Student: The target is the core-binding (CB) domain-containing protein from Deinococcus: MELDVLENMHLRVLRRENRLPETIRFYEQSYRELRNYFGPEHPKLMDLNKVTRMDLYGVMEKMEDRGCTPGGIAAVMRKLRACFNWAAEREL

The starting nanobody, numbered sequentially along the chain, is: QVQLVESGGGLVQAEGSLRLSCLVSGDFDDVYVLGWYRQAPGKQREFVARINGFDSEEYADSVRGRFTISKDNSKKTLYLQMGSLQPEDTAVYYCRLLSGRDYWGQGTQVTVSS

Predicted structure:
């Protein structure tokens, strides 16, 4: 399942659950950080099941290089963990 | 919750060596960065070294070649081996864990006498 398809499924569920708009925006940011990492330098953006721990460290490094705060990086990592758990619960 | 406890600080002569330890207790995400920071009197806290879960290491320029960061996953302990110590290394040294949250220890004093 491609990352874009997975994100759309996840966000649709979150909207049906009446999650706050700011919560949905945090998830959107977390998916965006994955896509930013898998840009021209990492062209293997196919699906969440192919994202490795090494890729997650890469996301952290890229955010740090951009000058993101430690608090912002931690928040993105929490949301990414939630995305992985959400997908795993659904065997996606 | 996660707790970080530093130990191993003390008084050491210039050109001496010291090993700091940080015991990490509690559960945290398997994607993480552990690090050492220090704060000298009247100065801002500064980065010293960090290590991630794949043992990728980074050092501040001021300590590169003199300090070595390491971890022992079985003991849940972070280390900082400090060599060729100088009076300028005198500071409170703090252990840090960046994972789903940003955690700090209470610090351990290192004093380097001339």
């Amino acid at each position: 399942m491609e990352l874009d398809v997975l994100e759309n499924m996840h966000l649709r569920v979150l909207r049906r659950e009446n999650r706050l708009p700011e919560t949905i925006r945090f998830y959107e940011q977390s998916y965006r950080e994955l896509r930013n990492y898998f840009g021209p330098e990492h062209p293997k953006l196919m699906d969440l099941n192919k994202v490795t721990r090494m890729d997650l460290y890469g996301v952290m490094e890229k955010m740090e290089d951009r000058g993101c705060t430690p608090g912002g990086i931690a928040a993105v990592m929490r949301k990414l963990r939630a995305c992985f758990n959400w997908a795993a619960e659904r065997e996606l | 919750q996660v707790q970080l406890v530093e130990s191993g600080g003390g008084l050491v002569q210039a050109e001496g060596s010291l090993r700091l330890s940080c015991l990490v207790s509690g559960d945290f995400d398997d994607v993480y960065v552990l690090g050492w920071y220090r704060q000298a009197p009247g100065k801002q806290r500064e980065f010293v070294a960090r290590i991630n879960g794949f043992d990728s290491e980074e050092y501040a320029d001021s300590v590169r070649g003199r300090f070595t960061i390491s971890k022992d996953n079985s003991k849940k302990t972070l280390y900082l081996q400090m060599g060729s110590l100088q009076p300028e290394d005198t500071a409170v040294y703090y252990c840090r864990l960046l994972s789903g949250r940003d955690y700090w220890g209470q610090g351990t004093q290192v004093t380097v006498s001339s």

Tutor: Every structure and binding verdict here comes from prediction, not measurement.

Student: Does p.Asp102His, in the binder's CDR3, tend to improve or spoil binding? Asp102 has no dependable contacts, since the starting design cannot be placed confidently.

Tutor: It tends to spoil predicted binding. The mutant is equally hard to place, so contacts offer no explanation. The starting design stays as the template.

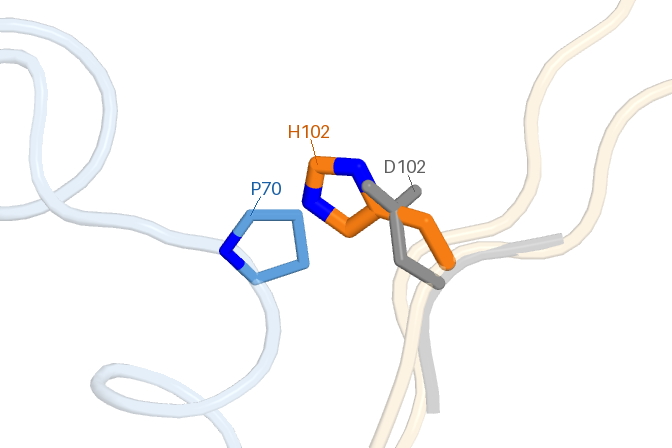
Here p.Asp102His is overlaid near target Pro70, with the old side chain gray, the new one orange and the target blue. These views use one predicted model apiece and draw its polar contacts as dashes; the text counts only contacts that most of the models share.

Student: Next door is Arg101, also without dependable contacts. True or false: p.Arg101Gly changes binding very little.

Tutor: False; predicted binding improves, and this becomes the template. A credible pose appears, with Gly101 just grazing target Ala74 and Arg78. Removing a long, positive side chain may relieve crowding or repulsion near Arg78.

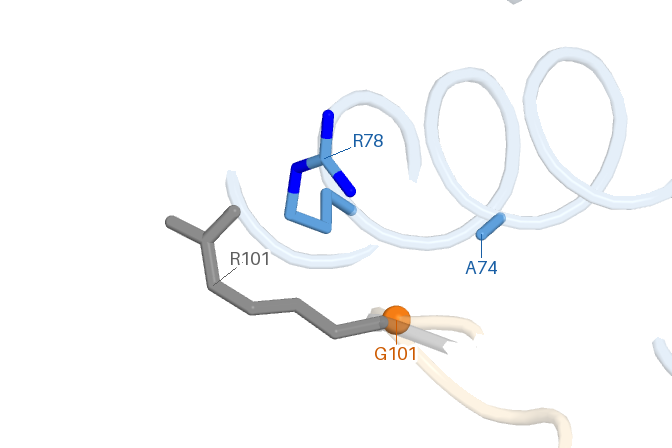
The p.Arg101Gly site is shown with target Ala74 and Arg78.

Student: Binder Asp102 now rests against target Pro70. Give me a call on p.Asp102His in this template: keep, cut, or indifferent?

Tutor: Cut; predicted binding worsens. The pose becomes uncertain, and the old contact does not tell us why.

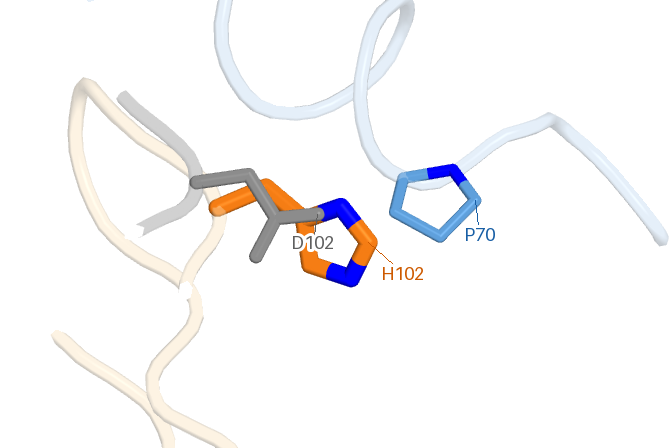
The p.Asp102His site is shown beside target Pro70.

Student: Does p.Tyr32Phe/p.Asn52Asp/p.Ser99Asp help or hurt? Tyr32 in CDR1 has a backbone hydrogen bond to target Tyr57, Asn52 in CDR2 lies against that same tyrosine, and Ser99 in CDR3 brushes target Ala74 and Met77.

Tutor: It hurts predicted binding badly, leaving no reliable pose. Two new negative charges beside largely nonpolar surface could be costly, as could the lost hydroxyl, but their effects cannot be separated.

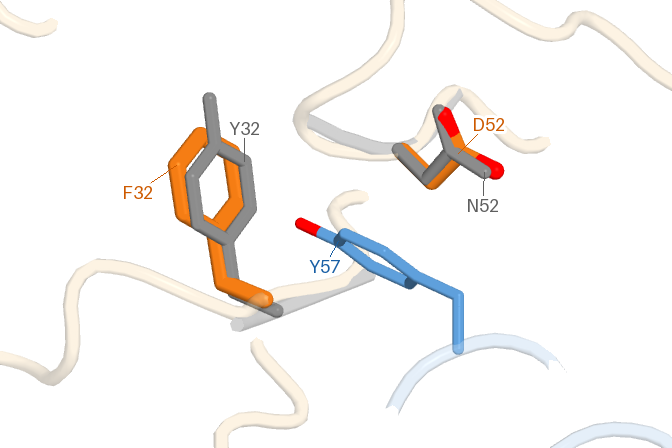
The changes p.Asn52Asp and p.Tyr32Phe are overlaid on the template's pose near target Tyr57.

Student: Phe54 in CDR2 packs against target Arg53, Met54 and Tyr57. True or false: p.Phe54Leu makes little difference.

Tutor: False; modelled binding improves, and we carry it forward. Leu54 keeps the contacts with Met54 and Tyr57. Binder Gly53 gains a backbone hydrogen bond to target Arg53, while binder Asp30 loses its salt bridge to that arginine. The smaller hydrophobic side chain may let the loop settle closer.

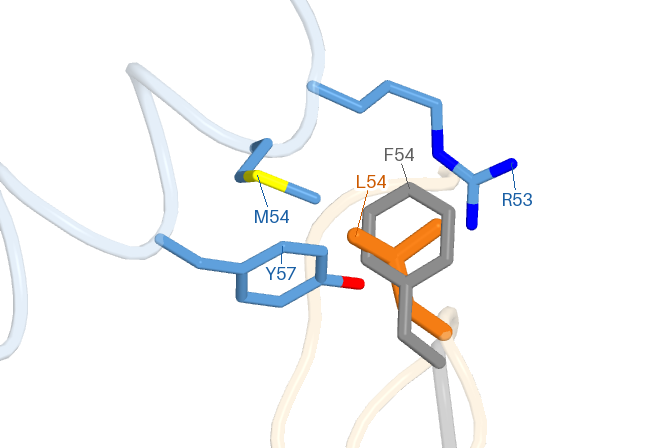
The p.Phe54Leu site is shown with target Arg53, Met54 and Tyr57.

Student: Keep, cut, or indifferent on p.Tyr32Asn, at the residue with the backbone bond to target Tyr57?

Tutor: Cut; predicted binding falls sharply, and no trustworthy pose remains. Asparagine could in principle make a backbone bond too, so the tyrosine side chain probably contributes something more.

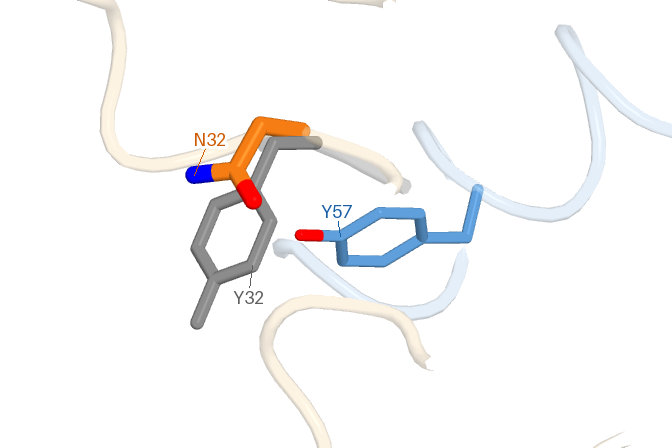
The p.Tyr32Asn site is shown beside target Tyr57.

Student: Would p.Gly53Asn/p.Leu54Ile/p.Leu98Gln improve or spoil binding? Gly53 has backbone bonds to target Arg53 and Tyr57, Leu54 touches target Met54 and Tyr57, and Leu98 in CDR3 sits against target Met60 and Pro70.

Tutor: It is predicted to spoil it severely, with no convincing placement. Glutamine brings a polar group to a hydrophobic patch, and replacing glycine may strain CDR2, though no single change can be blamed.

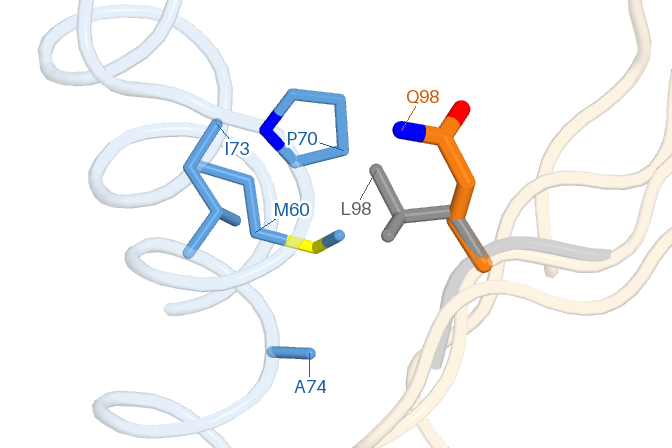
The change p.Leu98Gln is overlaid on the template's pose near target Met60, Pro70, Ile73 and Ala74.

Student: Val31 in CDR1 packs against target Leu56 and Tyr57. True or false: p.Val31Leu leaves binding about the same.

Tutor: False; computed binding deteriorates, so the template stands. Leu31 keeps both contacts and also reaches target Met60 and Met77. That looks like sensible hydrophobic packing, so the contacts do not explain the decline.

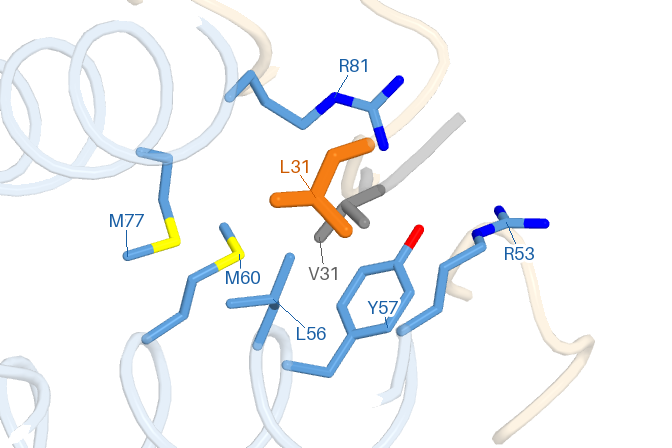
The p.Val31Leu site is shown with target Arg53, Leu56, Tyr57, Met60, Met77 and Arg81.

Student: Gly100 in CDR3 makes a backbone hydrogen bond to target Arg78. What is your call on p.Gly100Tyr?

Tutor: Cut; predicted binding is far worse, and the pose is no longer credible. Perhaps the loop, with its present neighbors, cannot position so large a ring.

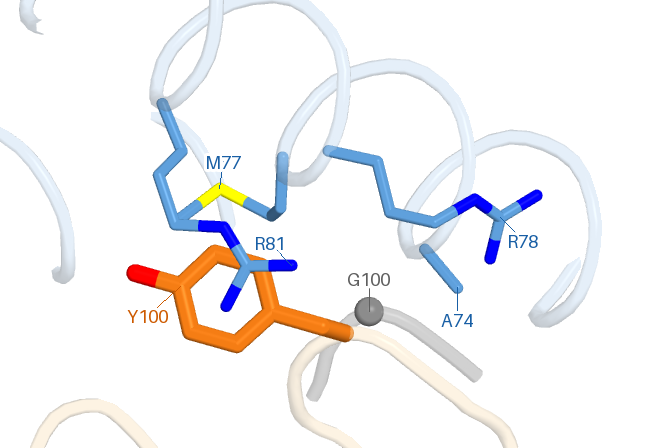
The p.Gly100Tyr site is shown with target Ala74, Met77, Arg78 and Arg81.

Student: Does p.Asp30Glu/p.Asn52Arg/p.Leu54Asp tend to help or harm? Asp30 in CDR1 has backbone bonds to target Arg53 and Tyr57, plus a salt bridge to Arg81. Asn52 leans on target Tyr57, and Leu54 on Met54 and Tyr57.

Tutor: It does great harm to predicted binding, and the binder cannot be placed reliably. Putting two charges against the Met54 and Tyr57 surface is a plausible cause, although the longer acid at position 30 may also matter.

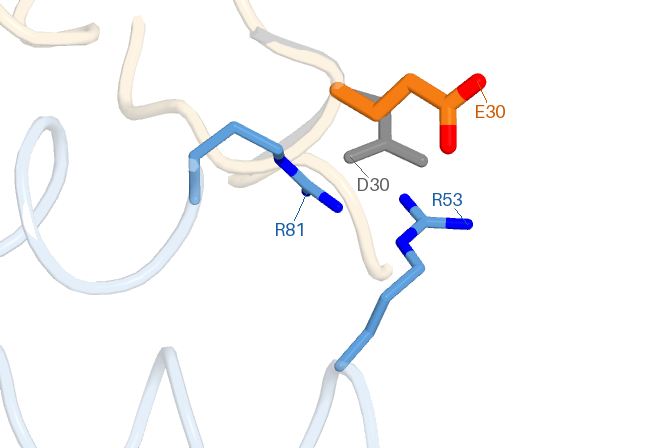
The change p.Asp30Glu is overlaid on the template's pose near target Arg53 and Arg81.

Student: Back to Tyr32 and its backbone bond to target Tyr57. True or false: p.Tyr32His changes binding very little.

Tutor: False; modelled binding drops steeply, with no dependable pose. A smaller, more polar aromatic ring apparently cannot stand in for tyrosine.

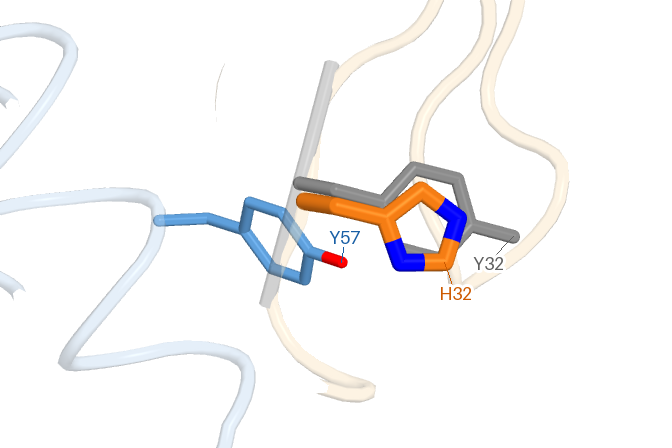
The p.Tyr32His site is shown next to target Tyr57.

Student: And p.Tyr32Ile, at that same contact with target Tyr57: keep, cut, or indifferent?

Tutor: Cut; predicted binding is again much worse and the placement uncertain. Hydrophobicity alone seems insufficient. Taken with asparagine and histidine, this suggests that tyrosine's size and shape support the loop or its fit.

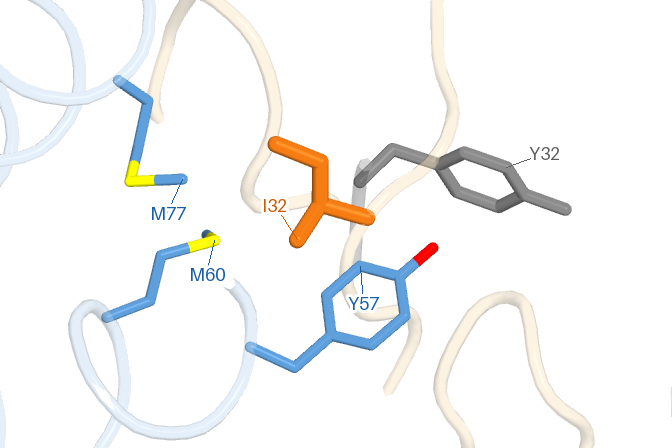
The p.Tyr32Ile site is shown with target Tyr57, Met60 and Met77.

Student: Will p.Asp30Tyr/p.Leu54Val/p.Leu98Ser improve or spoil binding? Asp30 bonds to target Arg53, Tyr57 and Arg81, Leu54 covers target Met54 and Tyr57, and Leu98 covers Met60 and Pro70.

Tutor: It is expected to spoil it considerably, and no firm pose emerges. The mutant removes a salt-bridging charge and shrinks two hydrophobic side chains, any of which might be responsible.

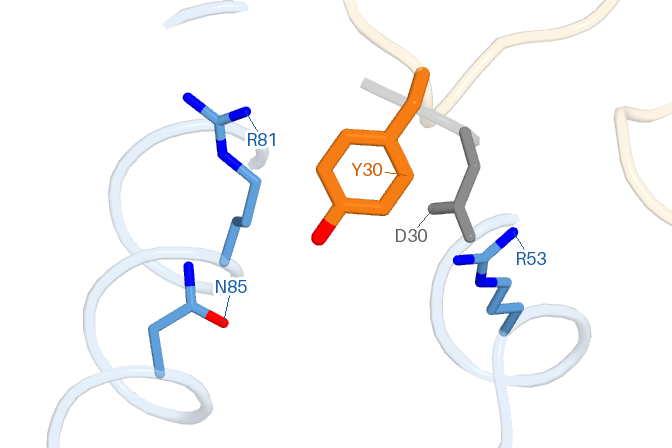
The p.Asp30Tyr site is shown with target Arg53, Arg81 and Asn85.

Student: True or false: p.Val31Leu/p.Gly100Tyr/p.Asp102His changes binding very little. In the template, Val31 touches target Leu56 and Tyr57, Gly100 has its backbone bond to Arg78, and Asp102 rests on Pro70.

Tutor: False; predicted binding improves greatly, making this the new template. Leu31 packs against target Arg53, Leu56, Tyr57 and Met60. Tyr100 retains the backbone bond and lies against target Met77, Arg78 and Arg81, a good setting for an aromatic ring. His102 touches target Pro70 and Gly71.

Elsewhere, binder Val33 now meets target Tyr57 and Met60, and framework Tyr37 hydrogen-bonds to target Glu64. Binder Asp29 and Asp30 lose their salt bridges to Arg81, and Asp30 its backbone bond to Arg53.

Each change was unfavorable when tried alone, so none earns the credit by itself. Together they may shift the binder into a fit where broader packing outweighs the lost bonds.

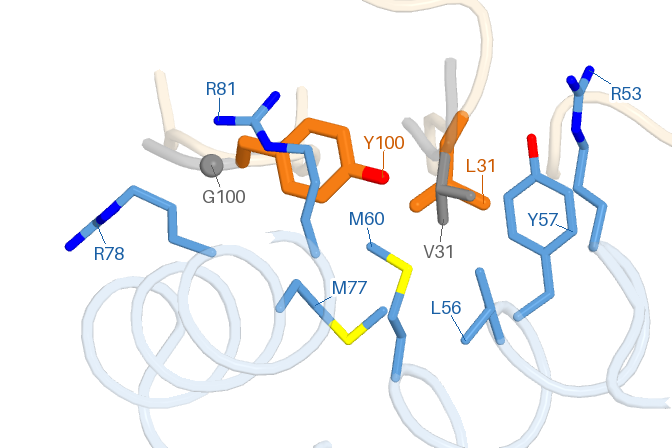
The changes p.Val31Leu and p.Gly100Tyr are shown with target Arg53, Leu56, Tyr57, Met60, Met77, Arg78 and Arg81.

Student: Give me a call on p.Arg50Asn/p.Gly53Val/p.Tyr100Glu. Arg50 in CDR2 touches target Glu61 and forms salt bridges with Glu64 and Asp65. Gly53 has a backbone bond to target Tyr57, and Tyr100 lies along Met77, Arg78 and Arg81.

Tutor: Cut; computed binding worsens drastically, without a believable pose. Glutamate might seem suited to the target's arginines, but it gives up the ring's packing. Losing Arg50's charge or crowding position 53 could equally be the cause.

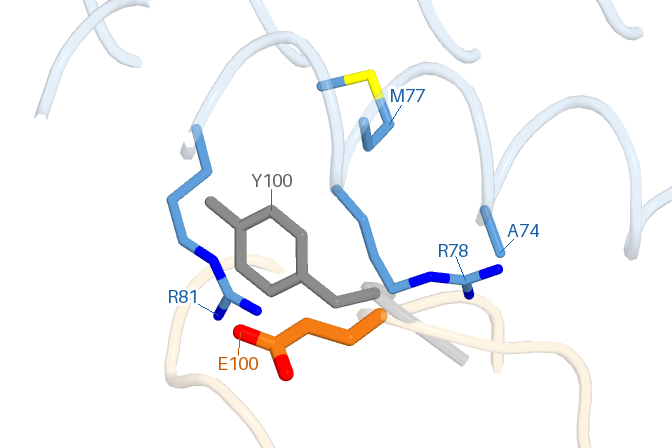
The change p.Tyr100Glu is overlaid on the template's pose near target Ala74, Met77, Arg78 and Arg81.

Student: Does p.Leu98Phe/p.Gly101His/p.His102Gly tend to improve or spoil binding? Leu98 nestles against target Met60, Pro70 and Ile73, Gly101 skims Ala74 and Arg78, and His102 touches Pro70 and Gly71.

Tutor: It spoils predicted binding heavily, and the pose becomes unreliable. Added bulk at 98 and 101 may crowd the target while glycine at 102 gives up packing, but these effects are not isolated.

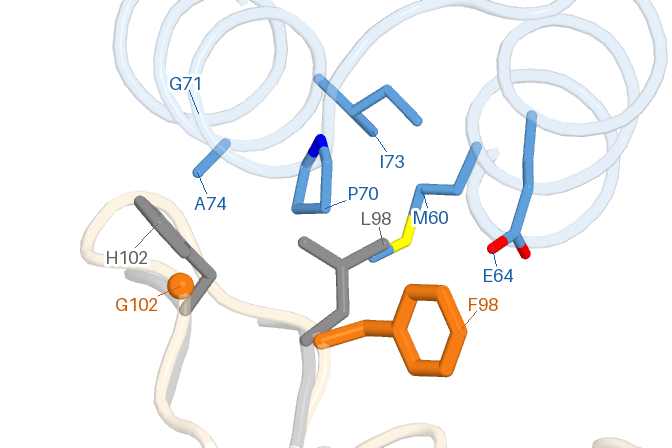
The changes p.Leu98Phe and p.His102Gly are overlaid on the template's pose near target Met60, Glu64, Pro70, Gly71, Ile73 and Ala74.

Student: Which design comes out best overall?

Tutor: The one carrying p.Val31Leu/p.Phe54Leu/p.Gly100Tyr/p.Arg101Gly/p.Asp102His. It has a confident modelled interface and far better predicted binding than the start.

Its sequence is: QVQLVESGGGLVQAEGSLRLSCLVSGDFDDLYVLGWYRQAPGKQREFVARINGLDSEEYADSVRGRFTISKDNSKKTLYLQMGSLQPEDTAVYYCRLLSYGHYWGQGTQVTVSS

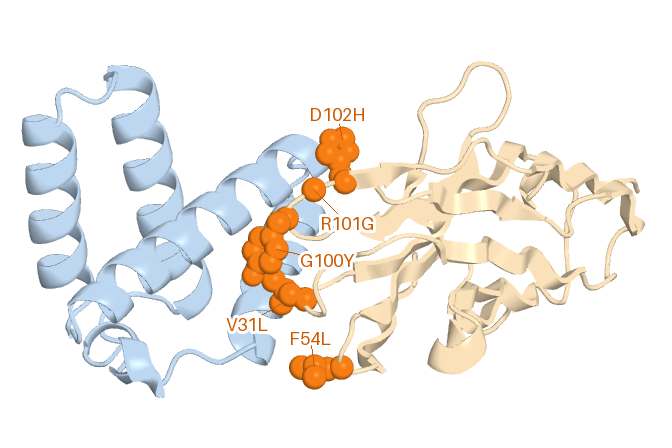
The whole final complex shows the target in pale blue and the binder in pale orange, with orange spheres for side chains that differ from the start.

Student: So what does this target want from a binder?

Tutor: The predictions favor hydrophobic coverage of its helical face. Target Tyr57 is central, packed by binder Leu31, Val33, Asn52 and Leu54, with backbone hydrogen bonds from Asp30, Tyr32 and Gly53. Binder Leu98 covers target Met60, Pro70 and Ile73.

At the target's acidic edge, they favor positive and hydrogen-bonding partners: binder Arg50 for Glu64 and Asp65, Arg96 and Tyr37 for Glu64, and Asn52 for Glu61. These roles come from the modelled contacts, without single changes to test them. Near target Arg78, they favor glycine at binder position 101 and an aromatic tyrosine at 100, the latter only in company with Leu31 and His102.

They argue against replacing binder Tyr32 or restoring Arg101 and, less certainly, against enlarging Gly53 or putting polar side chains at 54 and 98. They also caution against counting contacts or judging changes only singly, since the best predicted fit combines changes that each lose ground alone.